# Substitutions in a helical minibinder against a stress-response A/B barrel protein

The target is a stress-response A/B barrel domain-containing protein: MIRHIVPFRLKHGKGTPEEAGFLAALAKLAEIPGVLNLQVLPQISRKNDFDYGVSMEFASNADYQAYNDHPDHVAFVQGRWLPEVAAFLEIDFILDWGVADTAQPVTINPEG

The starting binder has 75 residues: SEFERTVRRIIEDFIRQLREAIRRFARAMRRAREEGSARAEADAVQTFIRMVLYAIRRFLRQLQRAIEEELAAQQ

Computed backbone of the complex, before any changes:
């Protein structure tokens, strides 16, 4: 399972109708087949200048690629994302990575 | 061949995207100049460059996938 996360900042001012329209259009990407758990969320850390983030999940890389190629996604990217987003960062995670929970550190003797 | 048809479709889609980017650029630049807005002109240029780069990246990804599939089919 893949988690796709994109913090972003818009060219639109906060609280404007243009911002609300963009966020509503972004939220409609949830209707594309294979998109799971789409959320549009405010970004609140003071350590960066992004205003929002969008997150979604895909069961497989094939579903993620189908999303990227979907006509509604391509139209949204070219019609809204590219003209209206000032900055963004794409962050993709693998959710089923087999890292165990924290275990006690193993003591290492440098001299046997 | 199926590979040739796939590559032709990828090229046609890329050209269509470039034509759309050009149309949107021309419209945005016309509006910006009618308004006398240097910021809107800069935004139109930036958007055009972003749309072209997006189309190029998409073209290359689709072409790489088609070539890899063709090579796998020759086993």
């Amino acid at each position: 399972m893949i988690r796709h996360i994109v913090p972003f900042r818009l060219k639109h001012g906060k609280g404007t109708p243009e911002e609300a329209g963009f966020l509503a259009a972004l939220a409609k990407l949830a209707e594309i087949p294979g998109v799971l758990n789409l959320q549009v969320l405010p970004q609140i850390s003071r350590k960066n200048d992004f205003d929002y983030g969008v997150s979604m999940e895909f069961a497989s890389n094939a579903d993620y690629q189908a999303y990227n190629d979907h006509p509604d996604h391509v139209a949204f990217v070219q019609g809204r994302w590219l003209p209206e987003v000032a900055a963004f960062l794409e962050i993709d995670f693998i959710l089923d990575w087999g890292v165990a929970d924290t275990a006690q550190p193993v003591t290492i003797n440098p001299e046997g | 061949s199926e590979f040739e048809r796939t590559v032709r479709r990828i090229i046609e889609d890329f050209i269509r995207q470039l034509r759309e980017a050009i149309r949107r650029f021309a419209r945005a630049m016309r509006r910006a100049r009618e308004e006398g807005s240097a910021r809107a002109e800069a935004d139109a240029v930036q958007t055009f460059i972003r749309m072209v780069l997006y189309a190029i990246r998409r073209f290359l990804r689709q072409l790489q996938r088609a070539i890899e599939e063709e090579l796998a089919a020759q086993q």

All structures and outcomes here are computed, and none has been confirmed by experiment.

The site is largely helical, with a hydrophobic patch of target V74, V77, L82 and P83 around the polar target Q78. The binder's second helix lays T47, M51 and Y54 across it. On one flank, Q46 hydrogen-bonds to target K11, while R50, despite lying near that positive charge, hydrogen-bonds to the backbone of target L82, V85 and A86. On the other, R58 and R65 form salt bridges with target D69, and R65 also hydrogen-bonds to target Q65.

Residues belong to the binder unless marked as the target's. Each variant is made from the reference, the best design so far.

## 1. R50A+Y54H+R61K+Q62E

These substitutions leave the binder far less sticky in the prediction, with no reliable placement on the target. Alanine cannot make R50's hydrogen bonds, and histidine offers the hydrophobic patch less than Y54 does. Those losses probably outweigh the changes at 61 and 62, which had little or no contact.

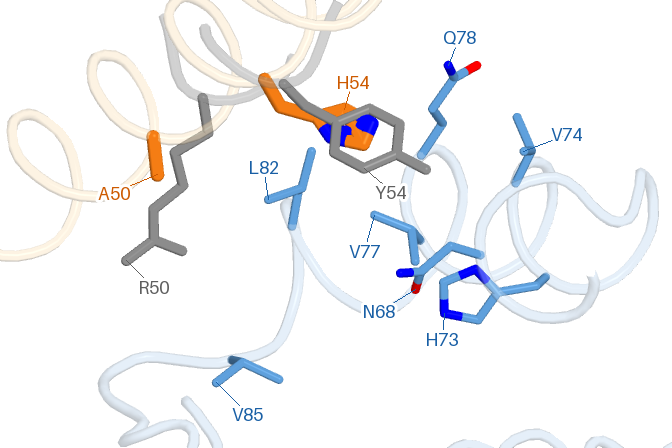
Y54H and R50A near target V77, Q78, L82 and V85, with old side chains gray, new ones orange and target residues blue. Here and below, any dashes link polar atoms that lie close in one sampled model; some don't hold up in repeat predictions, and the text doesn't count them.

## 2. Q46M+R50P

Relative to the reference, Q46M+R50P makes a poorer predicted binder, whose position is uncertain. Methionine gives up the amide that bonds to target K11, while proline removes the arginine's donors and may distort the helix.

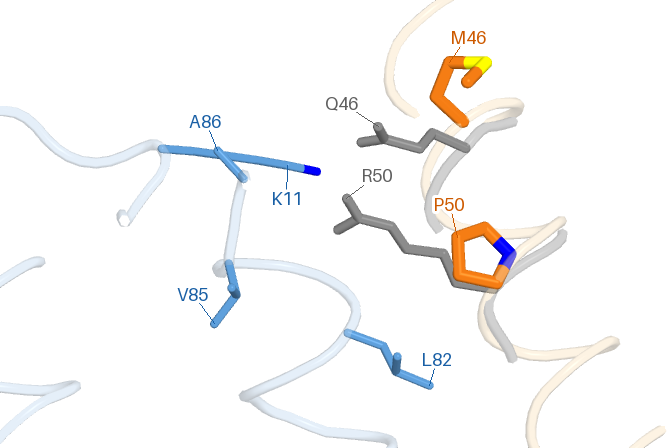
R50P and Q46M with target K11, L82, V85 and A86.

## 3. Q17L

The Q17L variant is predicted to bind better and becomes the reference. On the first helix, Q17 only grazes target V74 and Q78, whereas leucine packs against that valine. The hydrophobic pairing apparently outweighs Y54's lost contact with target Q78.

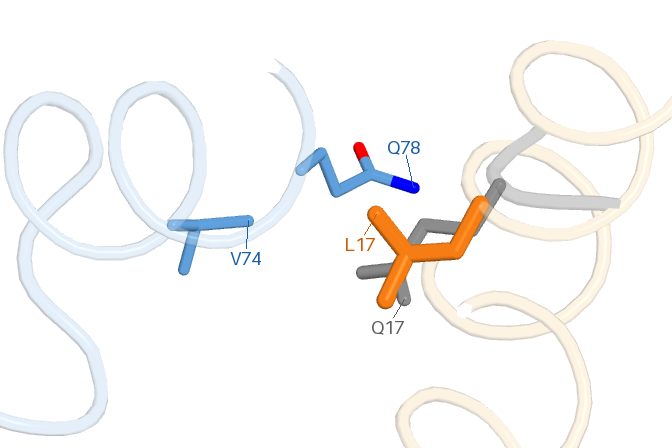
Q17L beside target V74 and Q78.

## 4. M51S+Y54W

For M51S+Y54W, computed affinity improves, and both substitutions are carried forward. Serine gives up methionine's packing against target Q78 and L82, and R50 also stops packing against that leucine. Tryptophan, however, keeps tyrosine's contacts with target V77 and L82 and adds target V74. The broader ring plausibly drives the gain, though neither change is tested alone.

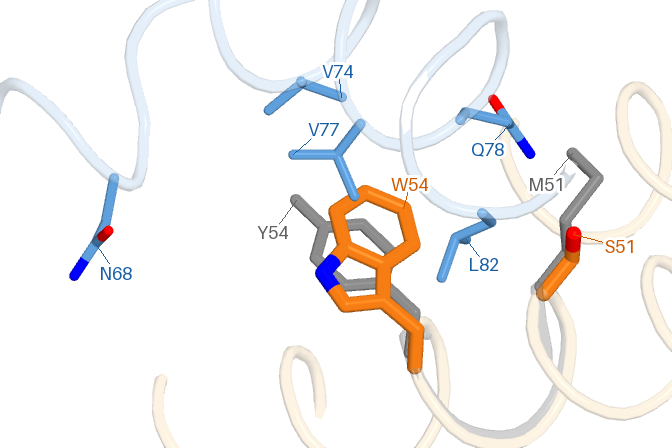
Y54W and M51S with target V74, V77, Q78 and L82.

## 5. R8Q+E20N

With R8Q+E20N, modelled association deteriorates sharply, and no convincing complex emerges. In the reference, E20 rests against target Q78 and R8 has no lasting contact. These contacts do not explain so large a drop.

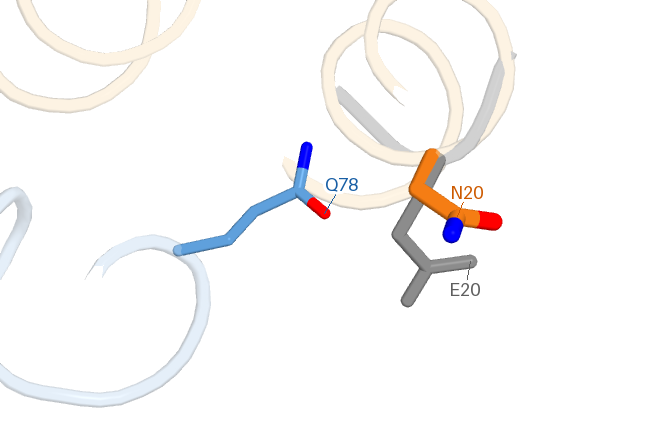
E20N beside target Q78, overlaid on the reference pose.

## 6. E20K+R24Q+T47Y+R65T

This set renders the binder much less sticky in the model, leaving its position unresolved. Threonine is too short and neutral to replace R65 at target D69, and tyrosine may crowd target P83. Positions 20 and 24 also change charge beside target Q78, so the cause cannot be singled out.

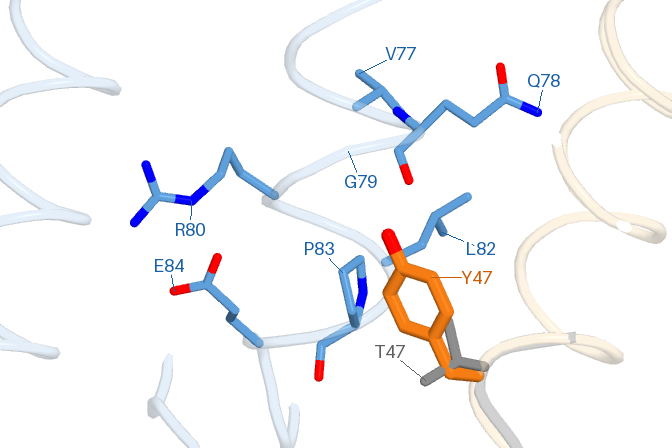
T47Y overlaid on the reference pose, near target Q78, L82 and P83.

## 7. E20N+Q62L

Against the reference, E20N+Q62L gives a far poorer predicted binder with no settled pose. Q62 by now hydrogen-bonds to target D69, which leucine cannot do. That may be the cost, although the side chain resting on target Q78 changes too.

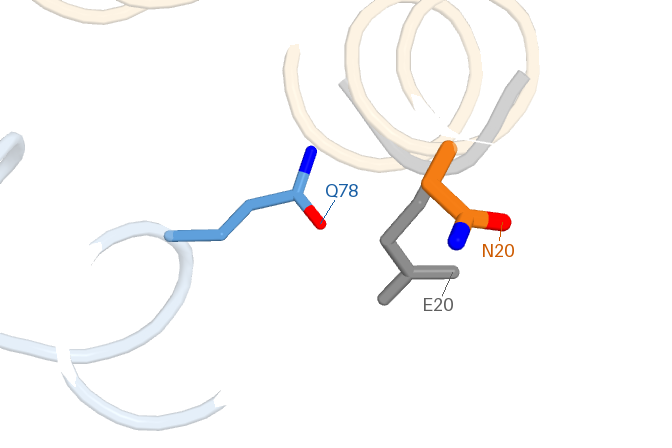
E20N and target Q78, with the variant laid onto the reference pose.

## 8. A21P+D43Q+R50Y+S51R

This variant's predicted binding is far worse, and it cannot be placed with confidence. Tyrosine is unlikely to reproduce R50's bonds to the target backbone, and arginine at 51 adds bulk and charge beside target L82. Proline may also disrupt the first helix, while D43Q removes a negative charge near target K11.

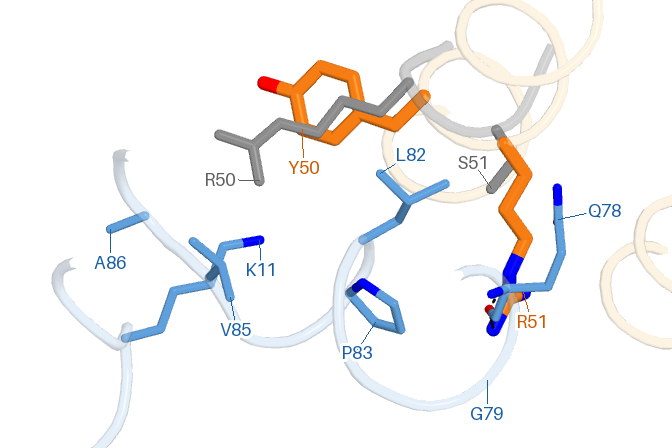
R50Y and S51R among target K11, Q78, L82, V85 and A86.

## 9. R58H+R65L

For R58H+R65L, computed affinity declines steeply. Both salt bridges to target D69 give way to glancing contacts, and the hydrogen bond to target Q65 goes. Farther off, L17 and E20 lose interactions with target Q78 and Q46 loses its bond to target K11, although R24 gains packing against target Q78. The arginine pair may therefore help position the whole binder.

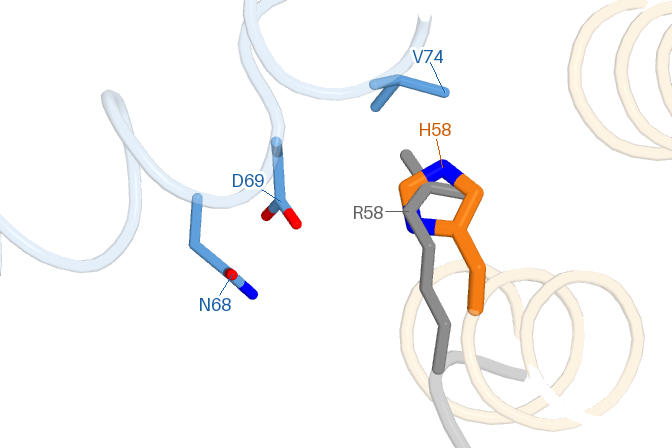
R58H with target N68, D69 and V74.

## 10. T47L+R65H

With T47L+R65H, predicted association weakens greatly, and no dependable pose remains. Leucine may fit target P83 less well than the compact threonine, and a mostly neutral histidine is a weak substitute for arginine at target D69.

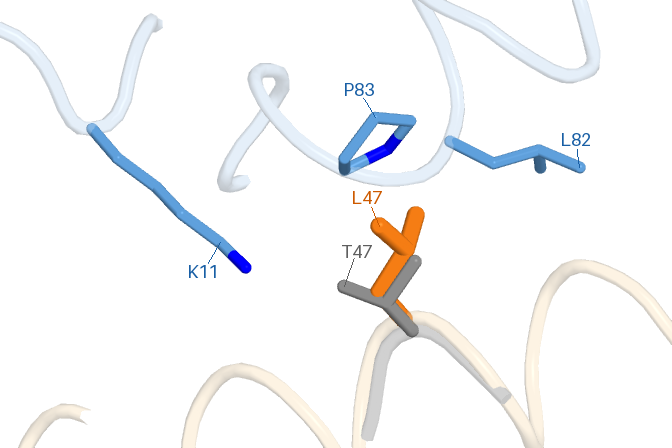
T47L superimposed on the reference pose, with target K11, L82 and P83.

## 11. R16Q+E20N+R24M+L71I

Together these make the binder stickier in the prediction, and all four enter the reference. The new contacts converge on target Q78: N20 adds a hydrogen bond to the packing E20 provided, and M24 packs where arginine only brushed. S51 now hydrogen-bonds to the same glutamine, and W54 leans against it. Positions 16 and 71 stay out of steady contact.

E20N also appeared in variants 5 and 7, so either its partners caused those losses or its value depends on neighbours such as M24.

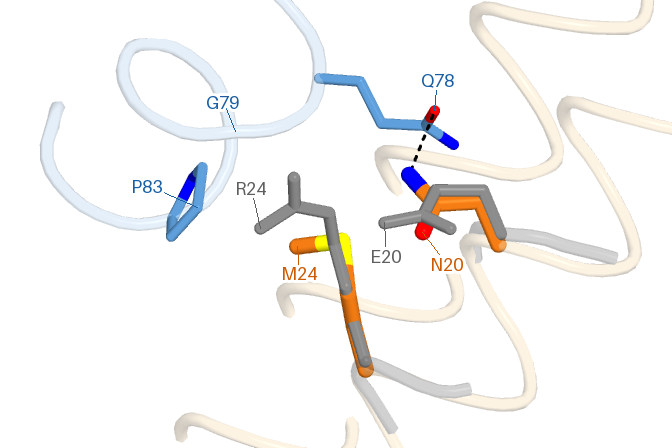
R24M and E20N with target Q78, G79 and P83.

## 12. T6R+T47V

Relative to the new reference, T6R+T47V makes a much poorer predicted binder, without a clear docking position. T6 has no persistent contact, whereas T47 sits against target P83, making the valine the likelier cause.

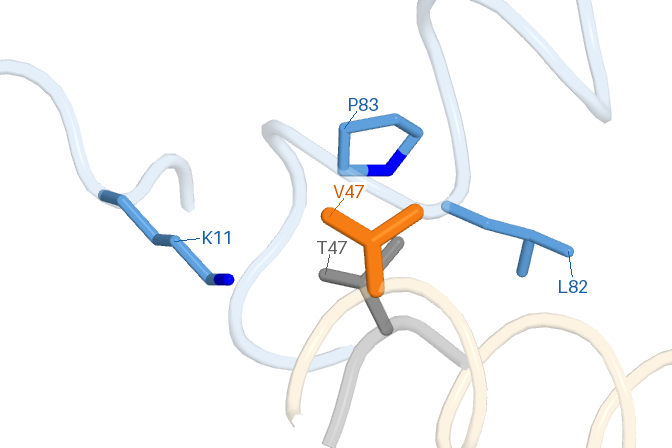
T47V near target K11, L82 and P83.

## 13. T47V

T47V alone is also computed to bind far worse, again with no reliable pose. Valine is about threonine's size but has a methyl in place of the hydroxyl. This suggests that the hydroxyl matters, though packing against target P83 does not reveal why.

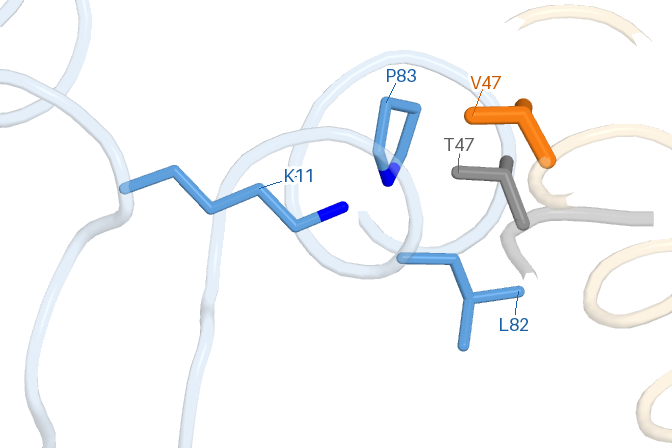
The T47V substitution with target K11, L82 and P83.

## 14. T47V+Q62L

For T47V+Q62L, expected affinity falls far below the reference, and the complex is poorly defined. Q62 now only skims target D69. Since T47V suffices for such a loss, we learn little about the leucine.

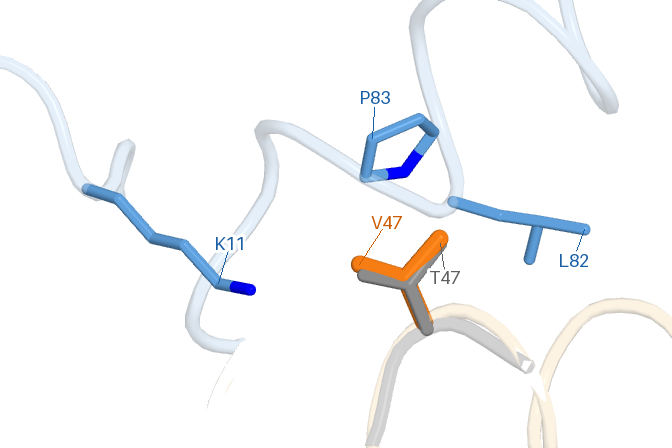
T47V laid onto the reference pose, beside target K11, L82 and P83.

## 15. R8Q+T47V

With R8Q+T47V, modelled association again deteriorates badly, leaving no trustworthy placement. R8 makes no steady contact, and the change next to target P83 masks any effect of replacing it.

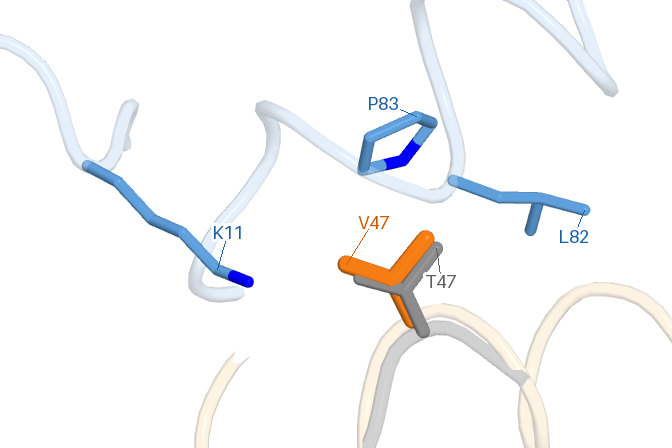
Target K11, L82 and P83 with T47V overlaid on the reference pose.

## 16. Q46N

Q46N leaves the binder about as sticky as before in the prediction, and it is not kept. The shorter amide loses the hydrogen bond to target K11, which therefore seems dispensable.

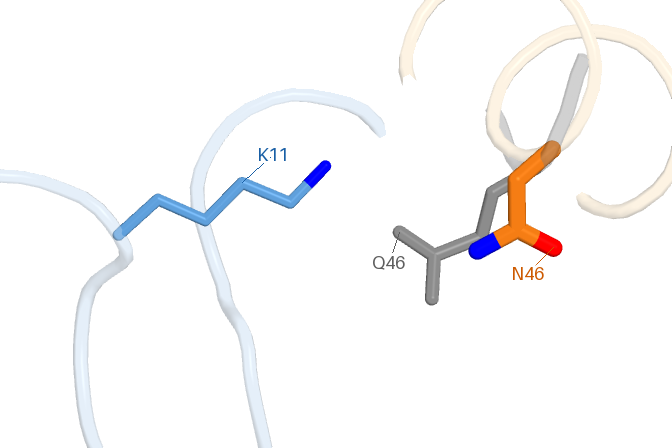
Q46N and target K11.

## 17. N20R+R31K+R39A+Q46E

These substitutions make a roughly equivalent predicted binder, so the reference stands. R20 packs against target Q78 without N20's hydrogen bond, E46 loses target K11, and positions 31 and 39 remain off the interface. Two gains may compensate: D43 forms a salt bridge with target K11, and R58 hydrogen-bonds to the backbone of target N68.

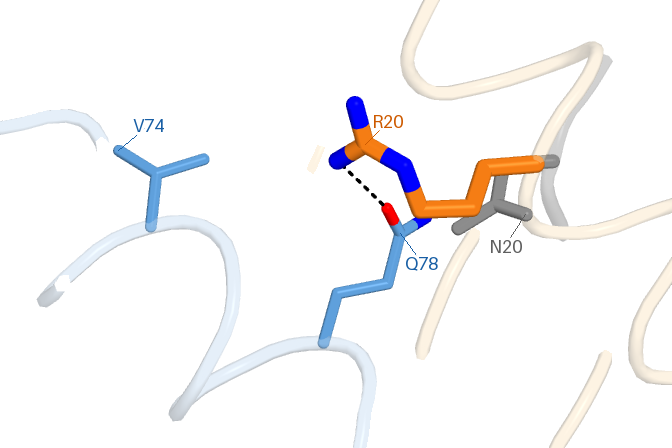
N20R with target V74 and Q78.

## 18. A21N+M24N+D43Y+R50I

This variant's computed binding is far worse, with no well-defined complex. Isoleucine cannot supply R50's hydrogen bonds, the asparagines alter the surface facing target Q78, and tyrosine adds bulk near target K11. Any of these could contribute.

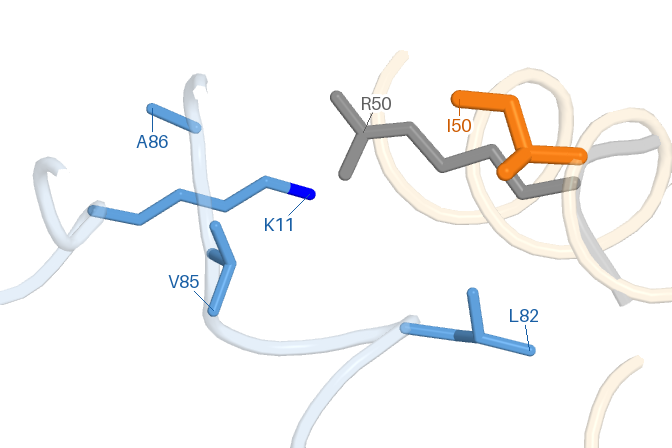
R50I overlaid on the reference pose, with target K11, L82, V85 and A86.

## The final design

The best design is variant 11, which carries R16Q+Q17L+E20N+R24M+M51S+Y54W+L71I and is predicted to bind far better than the start.

Its sequence is: SEFERTVRRIIEDFIQLLRNAIRMFARAMRRAREEGSARAEADAVQTFIRSVLWAIRRFLRQLQRAIEEEIAAQQ

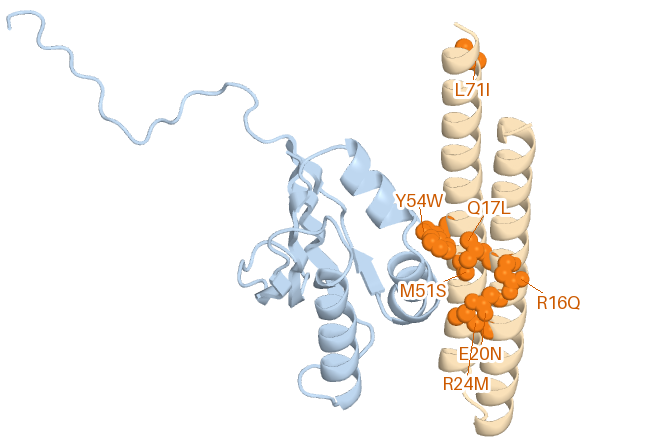
The final complex, with the target pale blue, the binder pale orange and side chains that differ from the start as orange spheres.

## What this target wants

The predictions favor hydrophobic cover over target V74, V77 and L82. Leucine at 17 is the only gain isolated, while tryptophan at 54 succeeds alongside a small serine at 51. Around target Q78, they favor a mix of hydrogen bonds, from N20 and S51, and packing, from M24 and W54.

On the flanks, they favor threonine at 47 against target P83, arginine at 50 for the backbone of target L82, V85 and A86, and positive charge facing target D69, where R65 keeps its salt bridge in the final design. Every variant replacing R50 or R65 fares worse, though always with other substitutions present. Position 46 is more forgiving.

The changes to avoid are stripping out those arginines, replacing T47 even with the similar valine and, on less direct evidence, putting proline into either helix.